Researcher: The target is the Rho GTPase-activating protein gacX from Dictyostelium discoideum: STVEEVNIPLFLHNGFKYIIQHGLGIEGIFRIAGTKDKVKQLQMQLDKGENIDYDASKVDPVDLADLMKIYFRELPDCLLQSDQYDHFISLLTLDRLGQIQKLRELVSSLRPENREMLKQLIWFLGRIAVNSTTNKMSEENLGLVWGPNLLWKGGKAVSTTDMMELMAGAGKIKLIVTLLIEEQEHVF

The starting antibody Fv is: VH: QVQLVQSGAEVKKPGASVKVSCKASGYTFTDYAMHWVRQAPGQGLEWMGYIDPSDSYTKYNEKFKGKATMTSDTSASTAYMELSSLRSDDTAVYYCARVYDSWEGYFDYWGQGTTVTVSS VL: DIVMTQSPSTLSASVGDRVTITCKASQSISYYVAWYQQKPGKAPKLLISEASSLQSGVPSRFSGSGSGTEFTLTISSLQPDDFATYFCQQYNSYPWTFGQGTKLEIK

The two are predicted to dock like this:
């Protein structure tokens, strides 16, 4: 299918391109922290609506990686939609074919803008994972670091069971994001 | 409630190796990286690197690459740092430390330190 | 690497004195500085983060200020418990680096 850039923020579209060009070989990309004052400066530029020319400014791909994670974490609701949290987690009880089919169903039910952003992000993460022997960021490593940025449970925990589920959920979210990356050709 | 308890002092000869342990309690061990910091006699503190116990990812200060090897045992909630080919200038106190927040770079939690003495 | 340079290396003072310890960074690091207190034989104790944010449980006589390249730790009225060595640390970029320390001694 054809990827349309119209439905995602320009800084992400251009950022994906920049990291593909300059960052695929960086050990620990998305895991290692960037330079904090530079990430803050980039975030301030983005918040003011300024365009960032990554090439002209010679932006460190690690700094841009942090900016991207911050963007998703600060969305009013997570990309995978917090009201779908239990549905995403529950797919892990299925066998692999069932997991893929359920994941396709859940992804197709996302708001169109979220689905398009997810598709492009997951494609991008797949590009990083292909180079995992160099950058040490396999699908599972990316699932680990990206999980908390893409899916969280909405509302506050109101019971001991809710609290226990939140504490146990990080490993499950890792698996869901890993599956998205591994099976993207069947999900999107 | 967070505690980091380190192994006892070591005296070694040049060329030997040493493995320092740091046992964590009071938090979920795999949720935070474990950092190592050294303090040579009469000198300041030097950040050595960290290990992420969730998947054994390591990042080293370039100065200590090849000298230090960081590992962990998640079943024992214990991090380890091994120093190889010891020299007299490796004599120092070695601390394990944890950042308060995974987004921050300052150390709210420290082990008690392990003195390693390398003498001919 | 960002070099953190503390001054003075040793400071003699009396109970009740106001003291100031300075830390200079070799390049701008915004506000990403922490300050630690260390007593002999003990691990460092965090006092201040983000140049000026006092950690819970640290007495209000401790304060920090600065941004960019120059940072200060101030103790407004020294108490006997404050005689220790103090370190600054930058955590703006890897490798994280510390100042060489300032030993605060009783006069």
């Amino acid at each position: 299918s054809t990827v349309e850039e119209v439905n995602i923020p320009l800084f992400l579209h251009n950022g994906f391109k920049y990291i593909i060009q300059h960052g695929l070989g960086i050990e620990g990309i998305f895991r290692i922290a960037g330079t904090k004052d530079k990430v803050k400066q980039l975030q301030m530029q983005l918040d003011k609506g300024e365009n960032i020319d990554y090439d002209a400014s010679k932006v460190d791909p690690v700094d841009l990686a942090d900016l991207m994670k911050i963007y998703f974490r600060e969305l009013p609701d997570c990309l995978l939609q917090s009201d779908q949290y239990d549905h995403f987690i529950s797919l892990l009880t299925l066998d692999r074919l069932g997991q893929i089919q359920k994941l396709r169903e859940l992804v197709s039910s996302l708001r169109p803008e979220n689905r398009e952003m997810l598709k492009q992000l997951i494609w991008f993460l797949g590009r990083i994972a292909v180079n995992s022997t160099t950058n040490k960021m396999s699908e599972e490593n990316l699932g680990l670091v990206w999980g908390p940025n893409l899916l969280w449970k909405g509302g506050k925990a109101v019971s001991t069971t809710d609290m226990m589920e939140l504490m146990a959920g990080a490993g499950k979210i890792k698996l869901i994001v890993t599956l998205l990356i591994e099976e993207q050709e069947h999900v999107f | 409630q967070v505690q980091l308890v380190q192994s006892g002092a070591e005296v070694k000869k040049p060329g030997a190796s040493v493995k320092v342990s740091c046992k964590a309690s009071g938090y979920t061990f795999t949720d935070y990286a474990m950092h190592w910091v050294r303090q040579a006699p009469g000198q300041g503190l030097e950040w050595m690197g960290y290990i992420d116990p969730s998947d054994s990812y390591t990042k080293y200060n370039e100065k200590f690459k090849g000298k230090a090897t960081m590992t962990s045992d998640t079943s024992a909630s214990t991090a380890y740092m091994e120093l190889s080919s010891l020299r007299s200038d490796d004599t120092a106190v070695y601390y394990c430390a944890r950042v308060y927040d995974s987004w921050e770079g300052y150390f709210d939690y420290w082990g008690q330190g392990t003195t390693v003495t390398v003498s001919s | 690497d960002i070099v953190m340079t503390q001054s003075p290396s040793t400071l003699s003072a009396s109970v009740g004195d106001r003291v100031t310890i300075t830390c200079k960074a070799s390049q701008s690091i915004s506000y990403y500085v922490a300050w630690y207190q260390q007593k002999p034989g003990k691990a460092p104790k965090l006092l201040i983060s983000e140049a000026s944010s006092l950690q819970s449980g640290v007495p209000s006589r401790f304060s920090g200020s600065g941004s960019g390249t120059e940072f200060t730790l101030t103790i407004s009225s020294l108490q006997p418990d404050d005689f220790a060595t103090y370190f600054c640390q930058q955590y703006n970029s890897y490798p994280w680096t510390f100042g060489q320390g300032t030993k605060l001694e009783i006069k």

Where do they meet?

Modeller: Every structure and binding outcome here is computed, with nothing measured. Numbering is sequential along each chain; HC and LC mark heavy and light chain residues, and unprefixed residues are the target's.

The site centres on a target loop running into a helix. HC D52 and HC D55 form salt bridges with R31, while HC Y57 lies against G28, R31 and I32. The light chain follows A33 through D37, with LC N92 hydrogen bonding to K36 and D37.

Researcher: What does HC W103Y do?

Modeller: Predicted affinity is about the same, so the starting design remains the template, our running best. Tyrosine keeps the backbone hydrogen bond to K36, loses contact with I70 and adds a hydrogen bond to R73, plausibly an even trade.

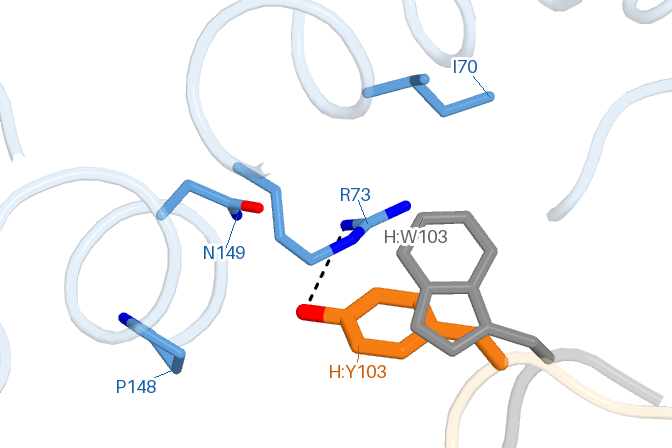
HC W103Y near I70 and R73, with the old side chain gray, the new one orange and target residues blue. These views use one predicted model apiece and draw its polar contacts as dashes; the text goes by what most predictions agree on, which may be fewer bonds.

Researcher: And HC S54W, HC D55W and HC Y57R with LC N92R?

Modeller: Predicted affinity is far lower. The variant cannot be placed reliably, so its contacts are unknown. It removes an acidic partner of R31 and the asparagine holding K36 and D37. Arginines may also be unwelcome near this basic stretch, but no mutation can be blamed individually.

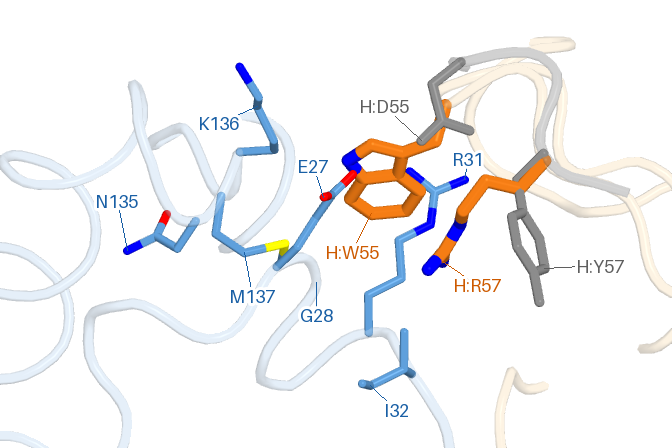
HC D55W and HC Y57R near E27, R31 and K136, with the old binder laid onto the new pose.

Researcher: What about HC K59Y with LC Y31S, LC E50D and LC Q55E?

Modeller: This variant has higher predicted affinity and becomes the template. Lysine only grazed I32, whereas tyrosine rests against it, a reasonable match for a hydrophobic side chain. The three light chain positions make no persistent target contact before or after, though they may contribute indirectly.

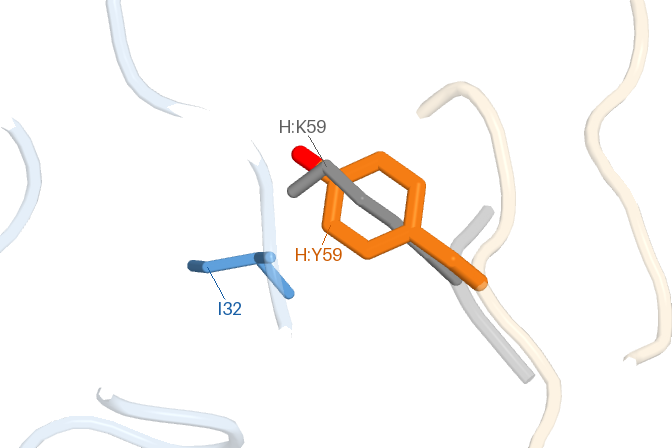
HC K59Y beside I32.

Researcher: How does HC Y59K fare with LC S30Y and LC S93D?

Modeller: Predicted affinity is lower. LC Y30 leans on K40 and LC D93 adds a hydrogen bond to T35, but HC K59 loses the I32 contact and the binder shifts. The gains apparently fail to compensate.

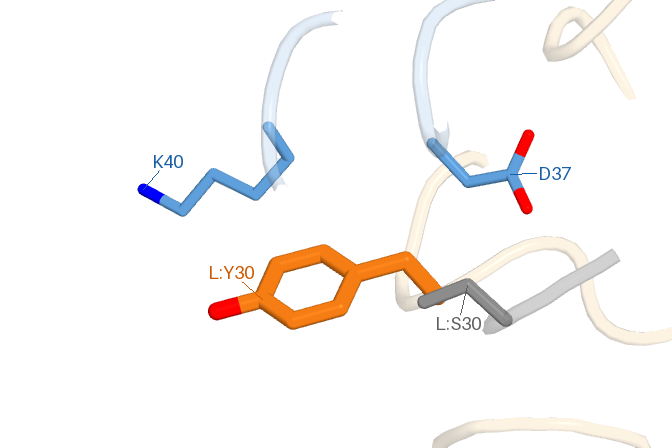
LC S30Y beside D37 and K40.

Researcher: And HC Y59K with HC Y100D and HC D101F?

Modeller: There is little change in predicted affinity, and the template stays. Neither HC 100 nor HC 101 engages the target steadily, before or after. The binder moves, loosening its hold on I32, K36 and R73, perhaps offset by HC Y57 reaching E27 and K136 and HC Y27 reaching M167.

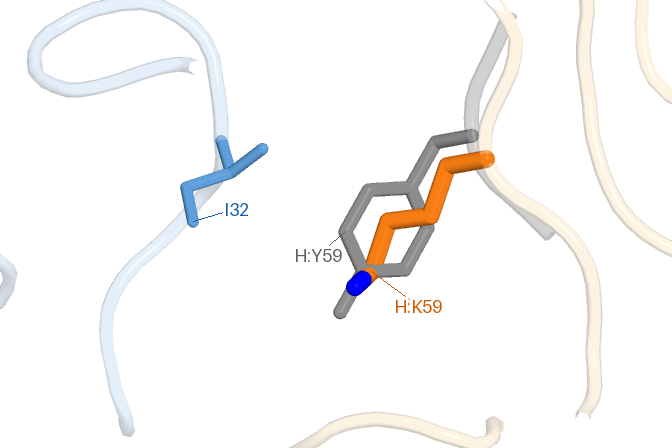
HC Y59K beside I32.

Researcher: Suppose HC Y59K comes with LC S28R and LC S30E?

Modeller: Predicted affinity holds roughly level, leaving the template in place. LC R28, like the serine, hardly reaches D37. LC E30 meets D37 and pairs its negative charge with K40, which may balance the weakened I32 contact.

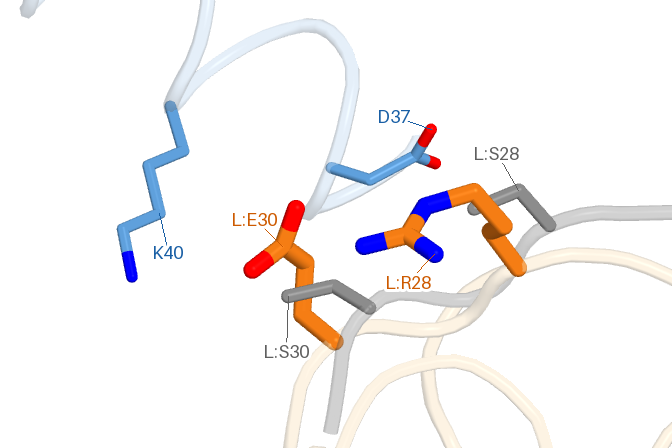
LC S30E and LC S28R near D37 and K40.

Researcher: What happens with HC Y50W alone?

Modeller: Predicted affinity is higher, and the mutation joins the template. Tyrosine only brushed R31; tryptophan lies against it, and HC D52 also nestles closer. A broad aromatic ring suits arginine's flat, positively charged end, which probably explains the gain.

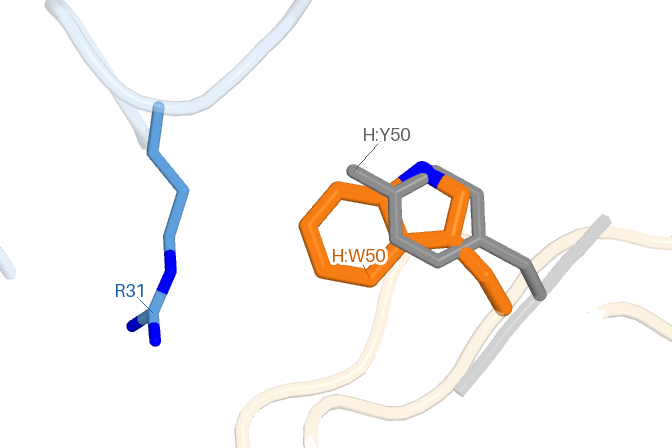
HC Y50W beside R31.

Researcher: What of HC W50Y, HC Y59K and HC S102L?

Modeller: Together they lower predicted affinity. Leucine finds a hydrophobic partner in M167, where serine had none. However, the reversions give up aromatic contacts with R31 and I32, and HC D52 loses its salt bridge to R31, which likely costs more.

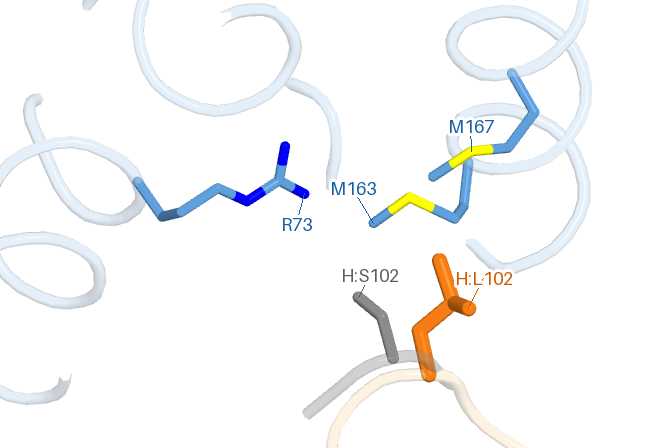
HC S102L near R73, M163 and M167.

Researcher: And HC W50Y and HC Y59K with LC S93E?

Modeller: Predicted affinity comes out lower. Glutamate touches T35 much as serine did, seemingly offering nothing to replace the reduced packing around R31 and I32.

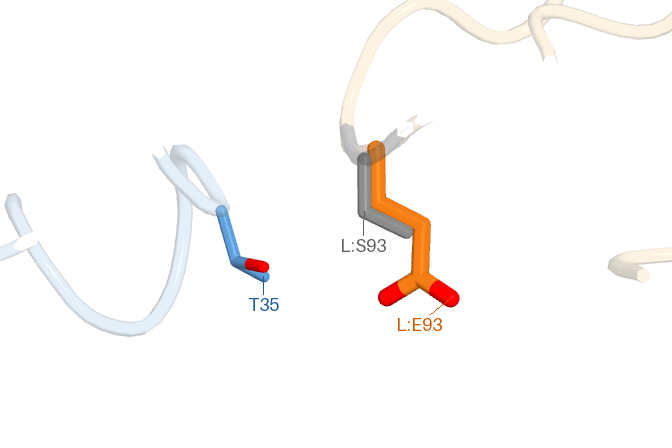
LC S93E beside T35.

Researcher: How about HC A33W with HC W50Y and HC Y59K?

Modeller: Predicted affinity is slightly higher, and all three mutations carry forward. Alanine made no lasting contact, but HC W33 reaches both R31 and V145, plausibly replacing the support lost at HC 50 and HC 59. The binder also shifts, bringing HC D31 into a salt bridge with K174 and HC Y100 against M163, while the light chain's grip on K36 and D37 loosens somewhat.

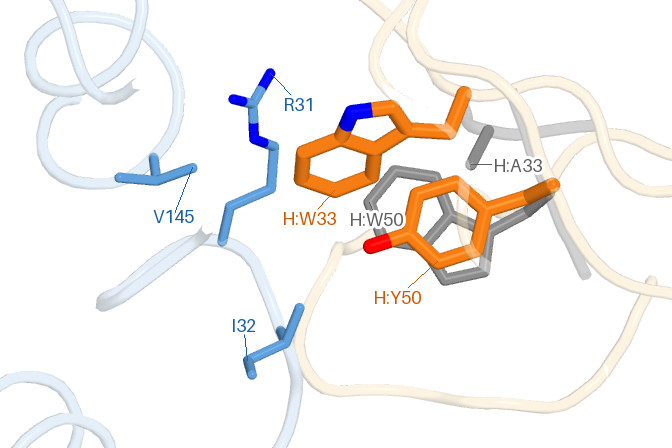
HC A33W and HC W50Y near R31, I32 and V145.

Researcher: What follows from HC Y57W, HC Y109F and LC Y32T?

Modeller: A much lower predicted affinity. HC W57 keeps most of the tyrosine's neighbours but loses I32, HC F109 drops a marginal contact with M167, and LC T32 still meets K36. The binder shifts and loses salt bridges to K174 and R73, which may matter more than those local differences.

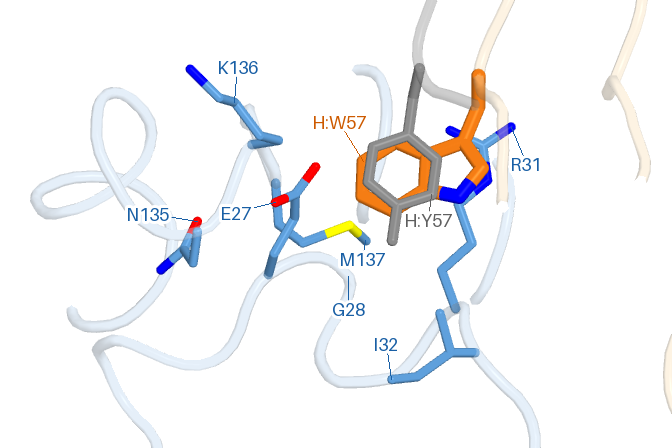
HC Y57W among E27, G28, R31, I32 and K136.

Researcher: And HC S102D and HC E104D with LC E55Q?

Modeller: This variant's predicted affinity is far lower. HC D102 gains a backbone hydrogen bond to K36, HC D104 only skims the target, and LC Q55 loses a faint contact with T160. The likelier cause is an accompanying shift that breaks the HC W33 packing and HC D52 salt bridge at R31, along with the K174 bridge.

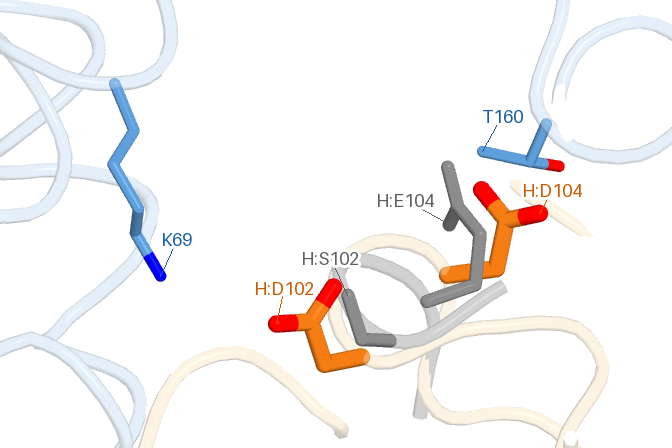
HC S102D and HC E104D near K69 and T160, with the old binder laid onto the new pose.

Researcher: What about HC W33A with LC Y94W and LC W96Y?

Modeller: Predicted affinity is sharply lower. LC W94 preserves the contacts with A33, and neither residue at LC 96 holds the target. HC A33 cannot reach R31 or V145, and the shifted binder loses contacts with K174 and M163. Those losses probably contribute, though the light chain mutations may too.

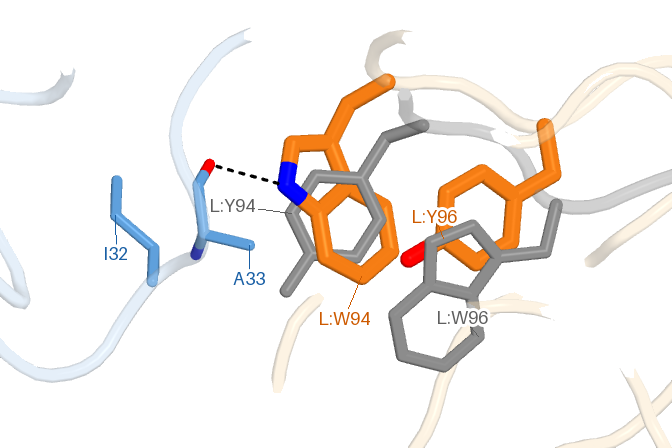
LC Y94W and LC W96Y near I32 and A33.

Researcher: And HC W33A with HC E104Y?

Modeller: Predicted affinity is lower than the template's. HC Y104 only grazes K36 and R73, where glutamate had no stable contact. New interactions elsewhere with M164 and E165 apparently cannot replace the tryptophan against R31 and V145.

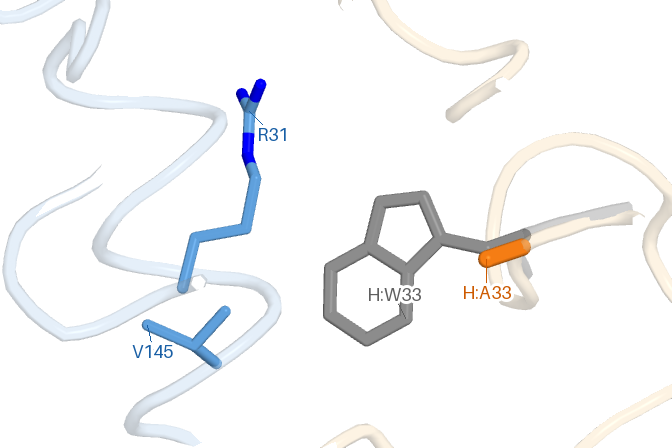
HC W33A beside R31 and V145.

Researcher: Which design comes out best overall?

Modeller: The one carrying HC A33W, LC Y31S, LC E50D and LC Q55E: VH: QVQLVQSGAEVKKPGASVKVSCKASGYTFTDYWMHWVRQAPGQGLEWMGYIDPSDSYTKYNEKFKGKATMTSDTSASTAYMELSSLRSDDTAVYYCARVYDSWEGYFDYWGQGTTVTVSS VL: DIVMTQSPSTLSASVGDRVTITCKASQSISSYVAWYQQKPGKAPKLLISDASSLESGVPSRFSGSGSGTEFTLTISSLQPDDFATYFCQQYNSYPWTFGQGTKLEIK

Its predicted affinity is far higher than the starting design's, with moderate confidence in the modelled interface.

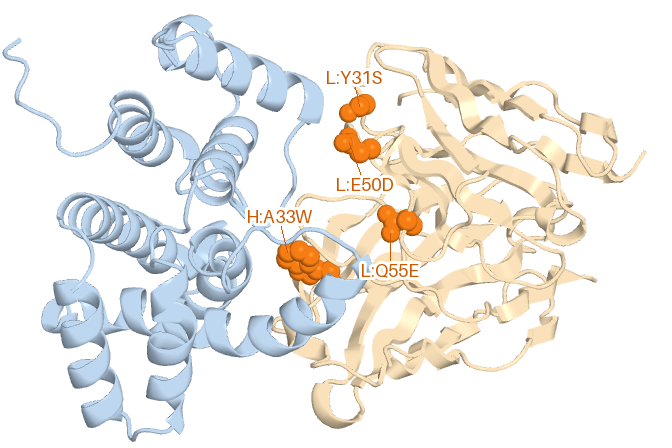
The whole final complex, target pale blue and binder pale orange, with side chains that differ from the start as orange spheres.

Researcher: So what does this target want from a binder?

Modeller: The predictions favor surrounding R31 with acids and aromatics: aspartates at HC 52 and HC 55, tyrosine at HC 57, and tryptophan at HC 33 or HC 50. Only the HC 50 gain is isolated by a single mutation, and the two tryptophans are never tried together.

The best design also keeps LC N92 hydrogen bonding to K36 and D37, with light chain tyrosines against A33 and K36. HC D31 and HC D101 supply acids for K174 and R73, while HC Y100 covers M163 and M167.

The predictions argue against stripping aromatic cover from R31, or replacing several core contacts at once with bulky or basic side chains. Extra peripheral contacts tend not to raise predicted affinity when the R31 packing or the salt bridges are lost.